Design review of a nanobody against a bacterial DUF6922 domain-containing protein

The target is the DUF6922 domain-containing protein from Bacteria, and the binder is a nanobody of 122 residues; each chain is numbered sequentially.

Target sequence: MSAKLPLDLKRYFWDVDFKDLDLRTDAYFILKRIIDRGNTPALKWALSQYSADQIKELVLNSRDLSRKTANFWTKLFALDPKQVPCLVKPYSRIPFGVSPN

Starting nanobody: QVQLQESGGGLVQAGGSLRLSCAVSGSSVRFFILDWYRQAPGKQRELVASLIYEELTDYADSVKGRFTITRDNAKNTVYLQMNSLKPEDTAVYYCHAIHLLYTGPGPGGGYWGQGTQVTVSS

In silico complex, binder last:
Amino acid sequence: MSAKLPLDLKRYFWDVDFKDLDLRTDAYFILKRIIDRGNTPALKWALSQYSADQIKELVLNSRDLSRKTANFWTKLFALDPKQVPCLVKPYSRIPFGVSPN
Amino acid sequence: QVQLQESGGGLVQAGGSLRLSCAVSGSSVRFFILDWYRQAPGKQRELVASLIYEELTDYADSVKGRFTITRDNAKNTVYLQMNSLKPEDTAVYYCHAIHLLYTGPGPGGGYWGQGTQVTVSS
């Protein structure tokens, strides 16, 4: 019961068999997909299931997050953007985390 | 210690507008998922609006197109602009924040304001 993803998340997992997703063994895949593509209820669910340390590890190691998502979490964790794969390009980019809001 | 303080509630005629404010102290508003909830007498508290990632918003169907959640990082405040108010919007409105750095199973990092009354007269 608690290991099962809510059915309304199915829309974010088009490339796998949704019923086969396991909350523990597929944690990295589920978390990555939801923090990058999820709506507000999906994000709240993921944040209730996974720790901030898991998100930090994901940000530091993933090459498959949008720049917007990666930038947000990099700023929040006060990470060095040069250590975040999704924020590194073939050439150096302007510093991250500068948001008017 | 994080504290949330709502203001801006009151009595307004149907069709009118109000802007609720929620001042956040003890931490930057950018660290939170920011919500407005409401609770009418005899009813369960319900989510009205939510704001994540600075611009990702979600609204209850009953308020879509009439209510707007925003935030001002410089003032460390979240707002709920309520337009075209109806008597059915009468409730105590609560600011709610979930700390993005205290996620996962177990005790959450959620904080509640004390609420502000909104009364919409016919």

Every structure here is computed, and every change in binding is a model's prediction rather than a laboratory observation.

The first round made two mutations, phenylalanine 31 to tryptophan in CDR1 and tyrosine 53 to tryptophan in CDR2. Phe31 had rested against the target's Leu76. Tyr53 had packed against Leu43, Phe72 and Trp73, with hydrogen bonds to Trp73 and to the backbone of Ile35. The double mutant was less likely to bind, by the model, so the starting design remained the running best. Trp31 reached Phe72, Lys75 and Leu76, but Trp53 kept only Leu43 and Phe72 and made no hydrogen bonds. The larger rings may fit less comfortably here, though the pair cannot be separated.

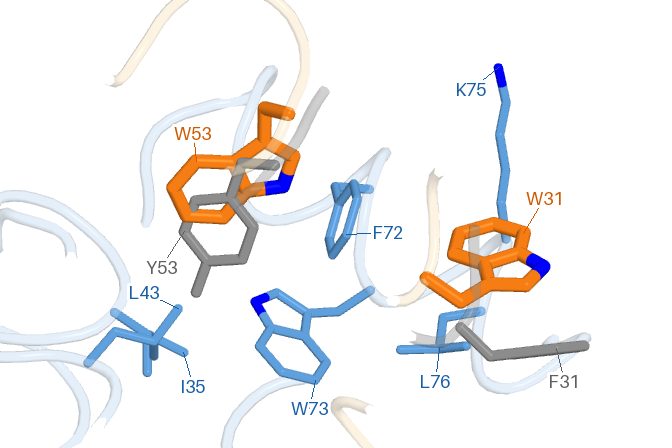
Phenylalanine 31 to tryptophan and tyrosine 53 to tryptophan, old side chains gray and new ones orange, near the target's Phe72, Trp73 and Leu76 in blue. Each close-up shows one of several predicted models, with close polar atoms joined by dashes; the text goes by what most predictions agree on, which may be fewer bonds.

The next round changed leucine 56 to arginine in CDR2 and proline 105 to glutamate in CDR3. Leu56 had lain against the target's Asn39, and Pro105 against Gln49. Predicted affinity fell sharply, and neither mutation was kept. The model could not place the new side chains with confidence. Both mutations put a charge where an uncharged side chain had packed, which may be the trouble, but either could be responsible.

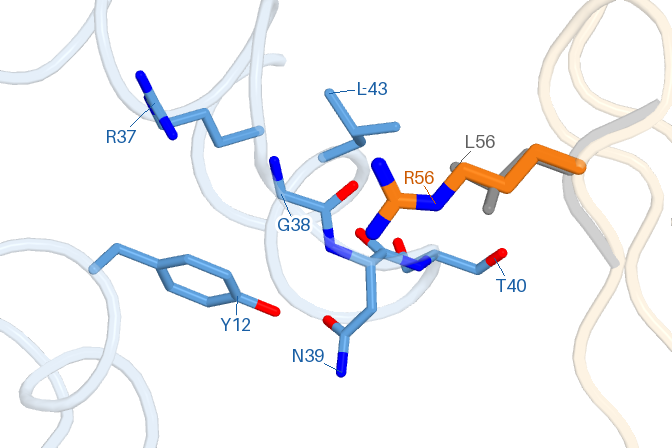
Leucine 56 to arginine, laid onto the earlier design's pose, near the target's Arg37, Asn39 and Thr40.

Serine 50 to aspartate, in CDR2, was tested alone. Ser50 had packed against the target's Thr40 and hydrogen-bonded to Lys44. The prediction hardly moved, and the starting design stayed the running best. Asp50 kept its packing on Thr40 and exchanged the Lys44 hydrogen bond for one to Thr40. Elsewhere some contacts appeared and one was lost, so the result looks like an even trade.

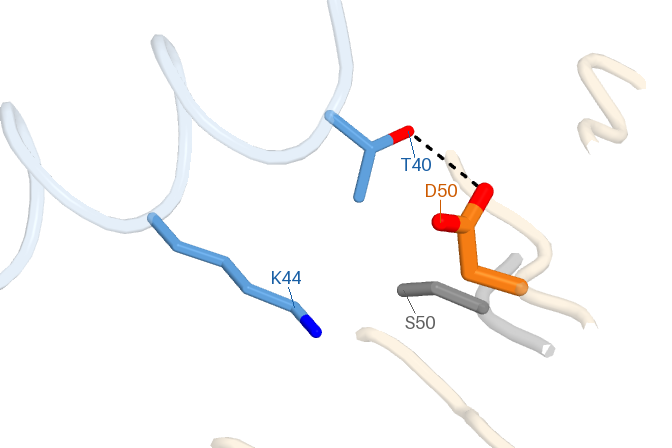
Serine 50 to aspartate, near the target's Thr40 and Lys44.

Another round paired two neighbors in CDR3, glycine 104 to glutamate and proline 105 to leucine. Gly104 had joined its backbone to the backbones of the target's Leu47 and Tyr50, while Pro105 packed on Gln49. By the model, binding was about as likely as before, and the mutations were not carried forward. Glu104 made no steady contact with the target, whereas Leu105 packed on Leu47 and Ser48. Greasy contact gained at 105 may have offset the lost backbone bonds.

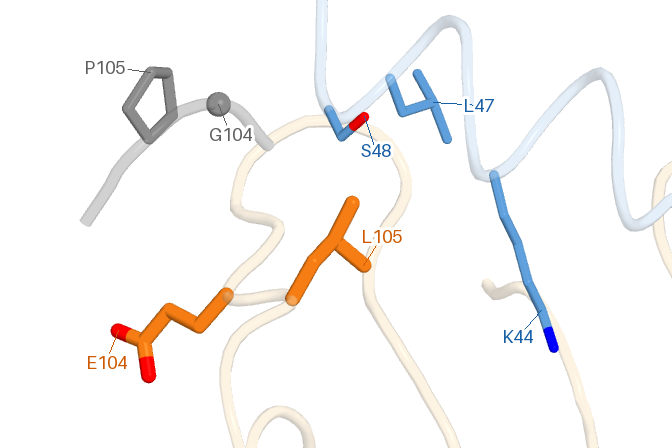
Glycine 104 to glutamate and proline 105 to leucine, with the old binder laid onto the new pose, near the target's Lys44, Leu47 and Ser48.

Isoleucine 52 to threonine was then tried alone in CDR2. Ile52 had packed against the target's Thr40 and Leu43. The mutant was far less likely to bind, by the model, and the starting design was retained. No reliable placement came out for Thr52. Threonine is smaller and more polar than isoleucine, so it probably makes a poorer partner for Leu43.

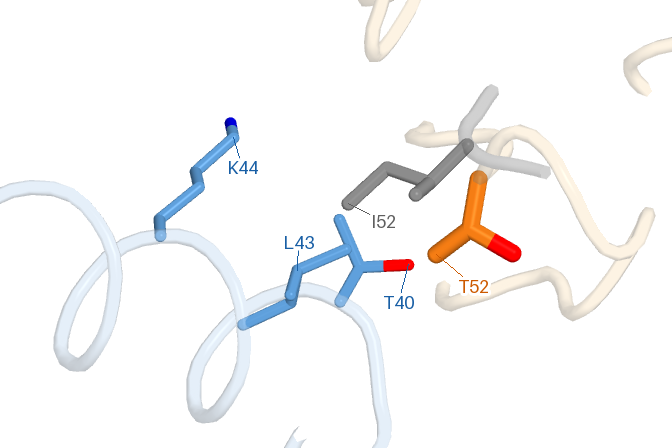
Isoleucine 52 to threonine, near the target's Thr40, Leu43 and Lys44.

The same position came up again, with isoleucine 52 to aspartate joined by threonine 103 to proline in CDR3. Besides the Ile52 packing just described, Thr103 had touched the target's Leu47 and used its side chain to hydrogen-bond to the backbones of Tyr50 and Ala52. Predicted affinity dropped a long way, and the running best did not change. The modelled complex was too uncertain to read new contacts from. A charge in place of greasy Ile52 is a likely contributor, but the share due to proline is unknown.

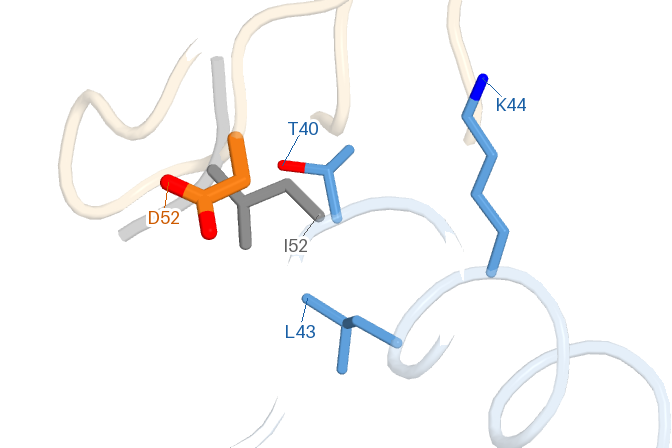
Isoleucine 52 to aspartate, near the target's Thr40, Leu43 and Lys44.

In CDR1, a round combined phenylalanine 31 to methionine with aspartate 35 to glutamine. Phe31 had packed on the target's Leu76, and Asp35 had formed a salt bridge with Lys44. The pair was much less likely to bind, by the model, and was set aside. Neither new side chain had a trustworthy position. Glutamine is uncharged and cannot keep the salt bridge, which may explain part of the fall; the methionine was not tested apart from it.

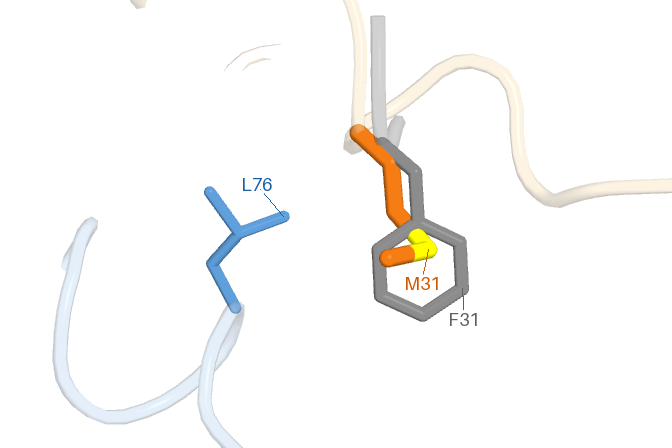
Phenylalanine 31 to methionine, near the target's Leu76.

Tyrosine 53 to phenylalanine in CDR2 was next combined with leucine 101 to phenylalanine in CDR3. Tyr53 had the packing and hydrogen bonds described in the first round, and Leu101 had nestled against the target's Leu76 and Phe77. A large fall in predicted affinity followed, leaving the starting design in place. The model settled on no dependable arrangement for either phenylalanine. At 101 the bulkier ring may not fit where leucine did, but this round cannot assign the loss to one mutation.

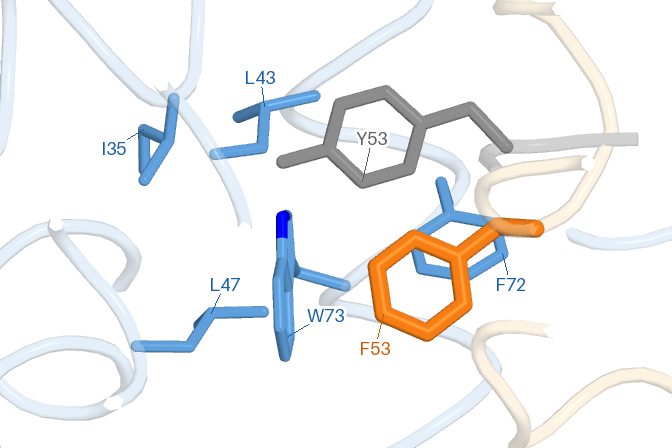
Tyrosine 53 to phenylalanine, laid onto the earlier design's pose, near the target's Leu43, Phe72 and Trp73.

Serine 50 to aspartate returned, this time with arginine 30 to valine in CDR1. Arg30 had sat near the target's Lys75, a pairing of like charges, and Ser50 had its contacts with Thr40 and Lys44. Together the mutations made binding far less likely, by the model, and neither was adopted. The new contacts could not be resolved. Since the aspartate alone had been nearly neutral, suspicion falls on valine or on the combination. The contacts do not explain it, because removing a like charge might have been expected to help.

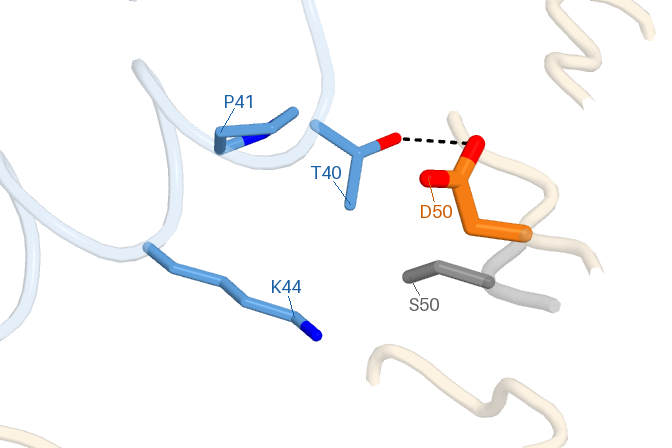
Serine 50 to aspartate, near the target's Thr40, Pro41 and Lys44.

Leucine 101 to histidine, in CDR3, tested that position by itself. Leu101 had packed against the target's Leu76 and Phe77. Predicted affinity fell heavily, so the leucine stayed. His101 had no confidently modelled position. Histidine is more polar than leucine, a probable poor match for two greasy neighbors.

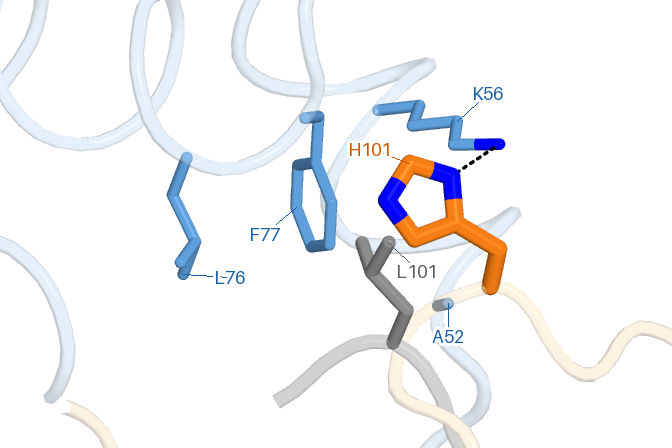
Leucine 101 to histidine, near the target's Ala52, Leu76 and Phe77.

A further CDR2 round joined isoleucine 52 to aspartate with glutamate 54 to aspartate. Ile52 had packed on the target's Thr40 and Leu43, while Glu54 had made no steady contact. The double mutant was less likely to bind, by the model, though the drop was not among the largest, and the starting design held its place. Neither aspartate could be positioned reliably. Because the change at 54 keeps the negative charge, the charge newly placed at 52 is the likelier problem, though that was not isolated.

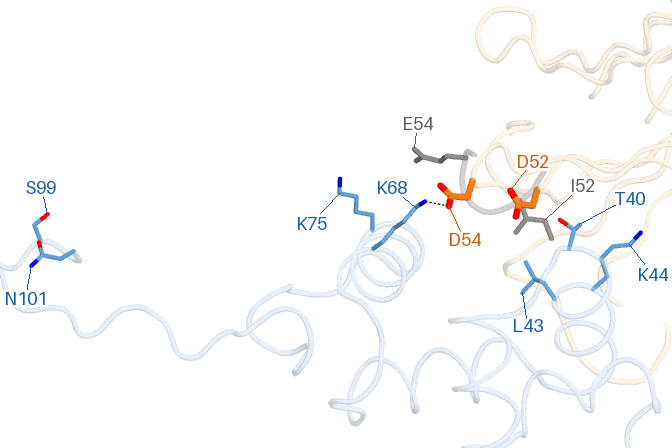
Isoleucine 52 to aspartate and glutamate 54 to aspartate, near the target's Leu43, Lys44 and Lys68.

Threonine 103 to serine, a small trim in CDR3, was made alone. Thr103 had packed on the target's Leu47 and hydrogen-bonded through its side chain to the backbones of Tyr50 and Ala52. The mutant was more likely to bind, by the model, and became the running best. Ser103 itself held no steady contact. In the new pose, Ile33 also reached Leu43 and Ile98 reached Lys44, while contacts from Asp58, Gly104 and Pro105 were lost. The smaller side chain may have let the binder resettle, but the contacts do not clearly account for the gain.

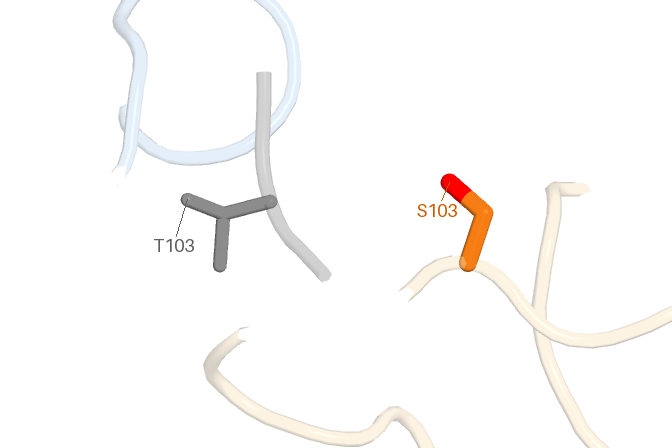
Threonine 103 to serine, with the old binder laid onto the new pose; no target residue is close enough to be drawn.

Building on Ser103, a round paired isoleucine 52 to leucine in CDR2 with proline 107 to asparagine in CDR3. Ile52 had packed on the target's Thr40 and Leu43, and Pro107 had touched nothing steadily. Predicted affinity rose, and both mutations were carried forward. Leu52 packed on Leu43 and Phe72, while Asn107 still made no steady contact. Glu55 now met Lys68, Asp58 met Thr40 and Ser103 met Leu47. Leucine keeps the greasy character at 52, a plausible part of the gain, but the contribution of Asn107 is unknown.

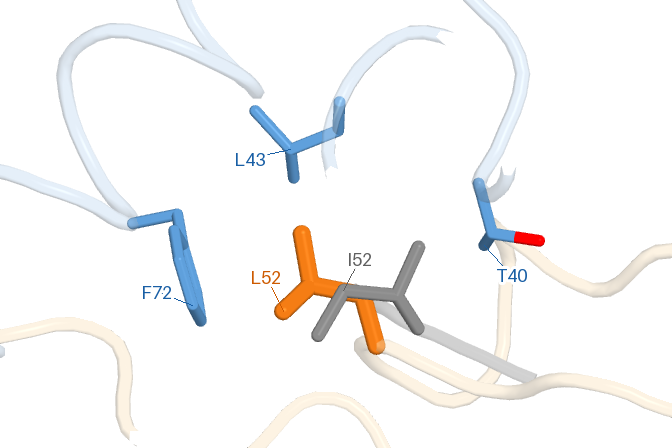
Isoleucine 52 to leucine, near the target's Thr40, Leu43 and Phe72.

Isoleucine 98 to aspartate, in CDR3, was tested on this updated design. Ile98 had packed against the target's Lys44. The change made binding much less likely, by the model, and isoleucine was kept. Asp98 scarcely met Lys44, and contacts from Leu52 to Leu43 and from Asp58 to Thr40 disappeared. Opposite charge evidently did not make up for the lost bulk and greasy packing, at least in the model.

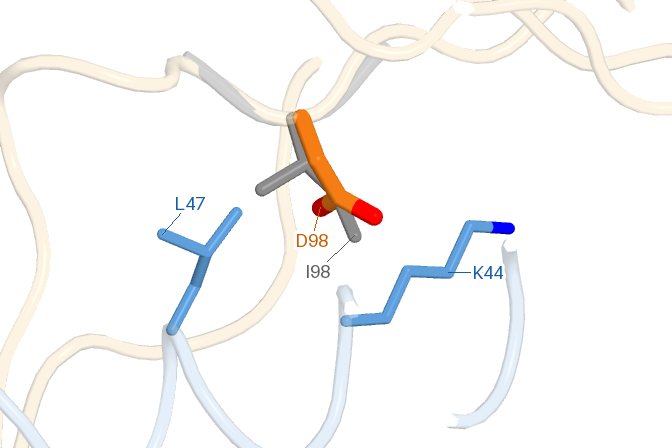
Isoleucine 98 to aspartate, near the target's Lys44 and Leu47.

Tyrosine 53 to serine in CDR2 was joined by glycine 108 to serine in CDR3. In the running best, Tyr53 packed on the target's Lys68 and Phe72 and no longer made its original hydrogen bonds; Gly108 had no steady contact. Predicted affinity rose again, and both serines entered the running best. Neither touched the target steadily. Leu56 gained packing on Thr40, while Glu55 lost Lys68. These contacts do not explain the gain, nor does the round show which serine mattered.

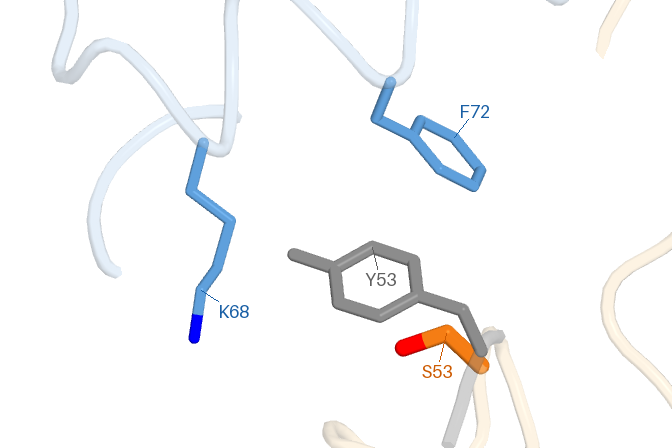
Tyrosine 53 to serine, near the target's Lys68 and Phe72.

Isoleucine 33 to glutamate, in CDR1, was tried on that design. Ile33 had packed on the target's Leu43 and Lys44. The mutant was far less likely to bind, by the model, and isoleucine 33 remained. The pose was too uncertain to show what Glu33 would touch. A charged side chain is probably a poor substitute for greasy packing against Leu43, even with Lys44 nearby.

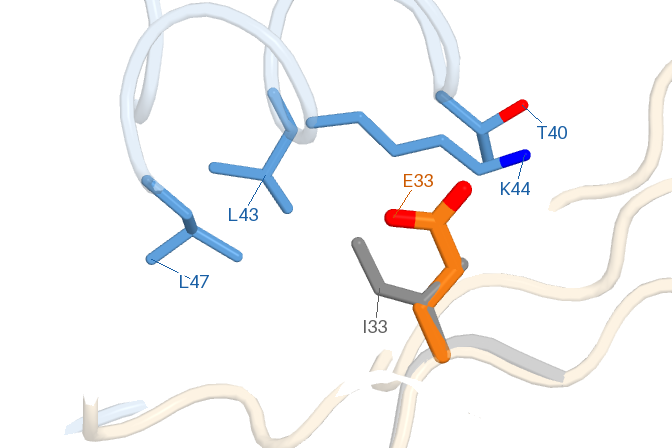
Isoleucine 33 to glutamate, laid onto the earlier design's pose, near the target's Leu43, Lys44 and Leu47.

The overall best was therefore the design from the round that added Ser53 and Ser108. It carries five mutations relative to the start: isoleucine 52 to leucine, tyrosine 53 to serine, threonine 103 to serine, proline 107 to asparagine and glycine 108 to serine. The model expects it to be far more likely to bind than the starting design.

Best design: QVQLQESGGGLVQAGGSLRLSCAVSGSSVRFFILDWYRQAPGKQRELVASLLSEELTDYADSVKGRFTITRDNAKNTVYLQMNSLKPEDTAVYYCHAIHLLYSGPGNSGGYWGQGTQVTVSS

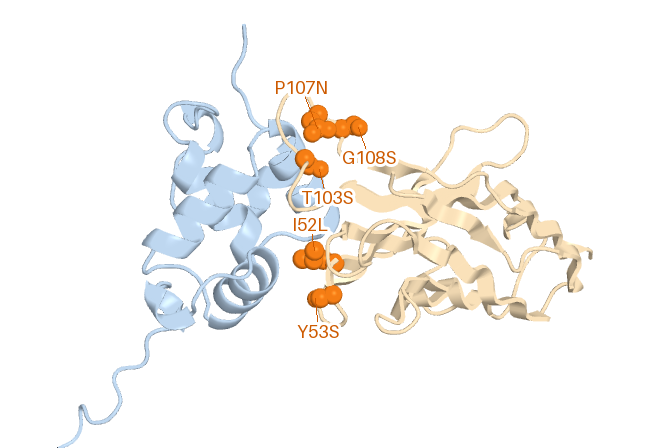
The whole complex, with the target pale blue, the nanobody pale orange and the side chains that differ from the start shown as orange spheres.

For this target, the predictions favor a binder that lays greasy side chains along the helical surface formed by Leu43, Lys44, Leu47, Phe72, Trp73, Leu76 and Phe77. Binder positions 33, 98 and 101 carry much of this: isoleucine suits the first two and leucine the third. Single mutations to glutamate at 33, aspartate at 98 and histidine at 101 were each predicted to cost a great deal. Position 52 also wants a greasy residue. Threonine alone did badly there and aspartate fell in both pairings, while leucine was part of a gain. Leu100 packs on Phe72, Trp73 and Leu76 in the best model, but was never varied.

Polar contacts belong around that core. Asp35 pairs with Lys44 and is worth keeping, though its loss was tested only alongside a change at 31. Asp58 hydrogen-bonds to Thr40, and position 50 accepts serine or aspartate about equally when changed alone. Serine is favored at 103. At 53 it came with a gain, but only beside Ser108 and after other changes, so its own value is unsettled.

The clearest thing to avoid is a charged or strongly polar side chain in the greasy core, even close to Lys44. Extra bulk at 31, 53 or 101 also deserves caution, as does replacing Arg30, although those warnings rest on paired mutations.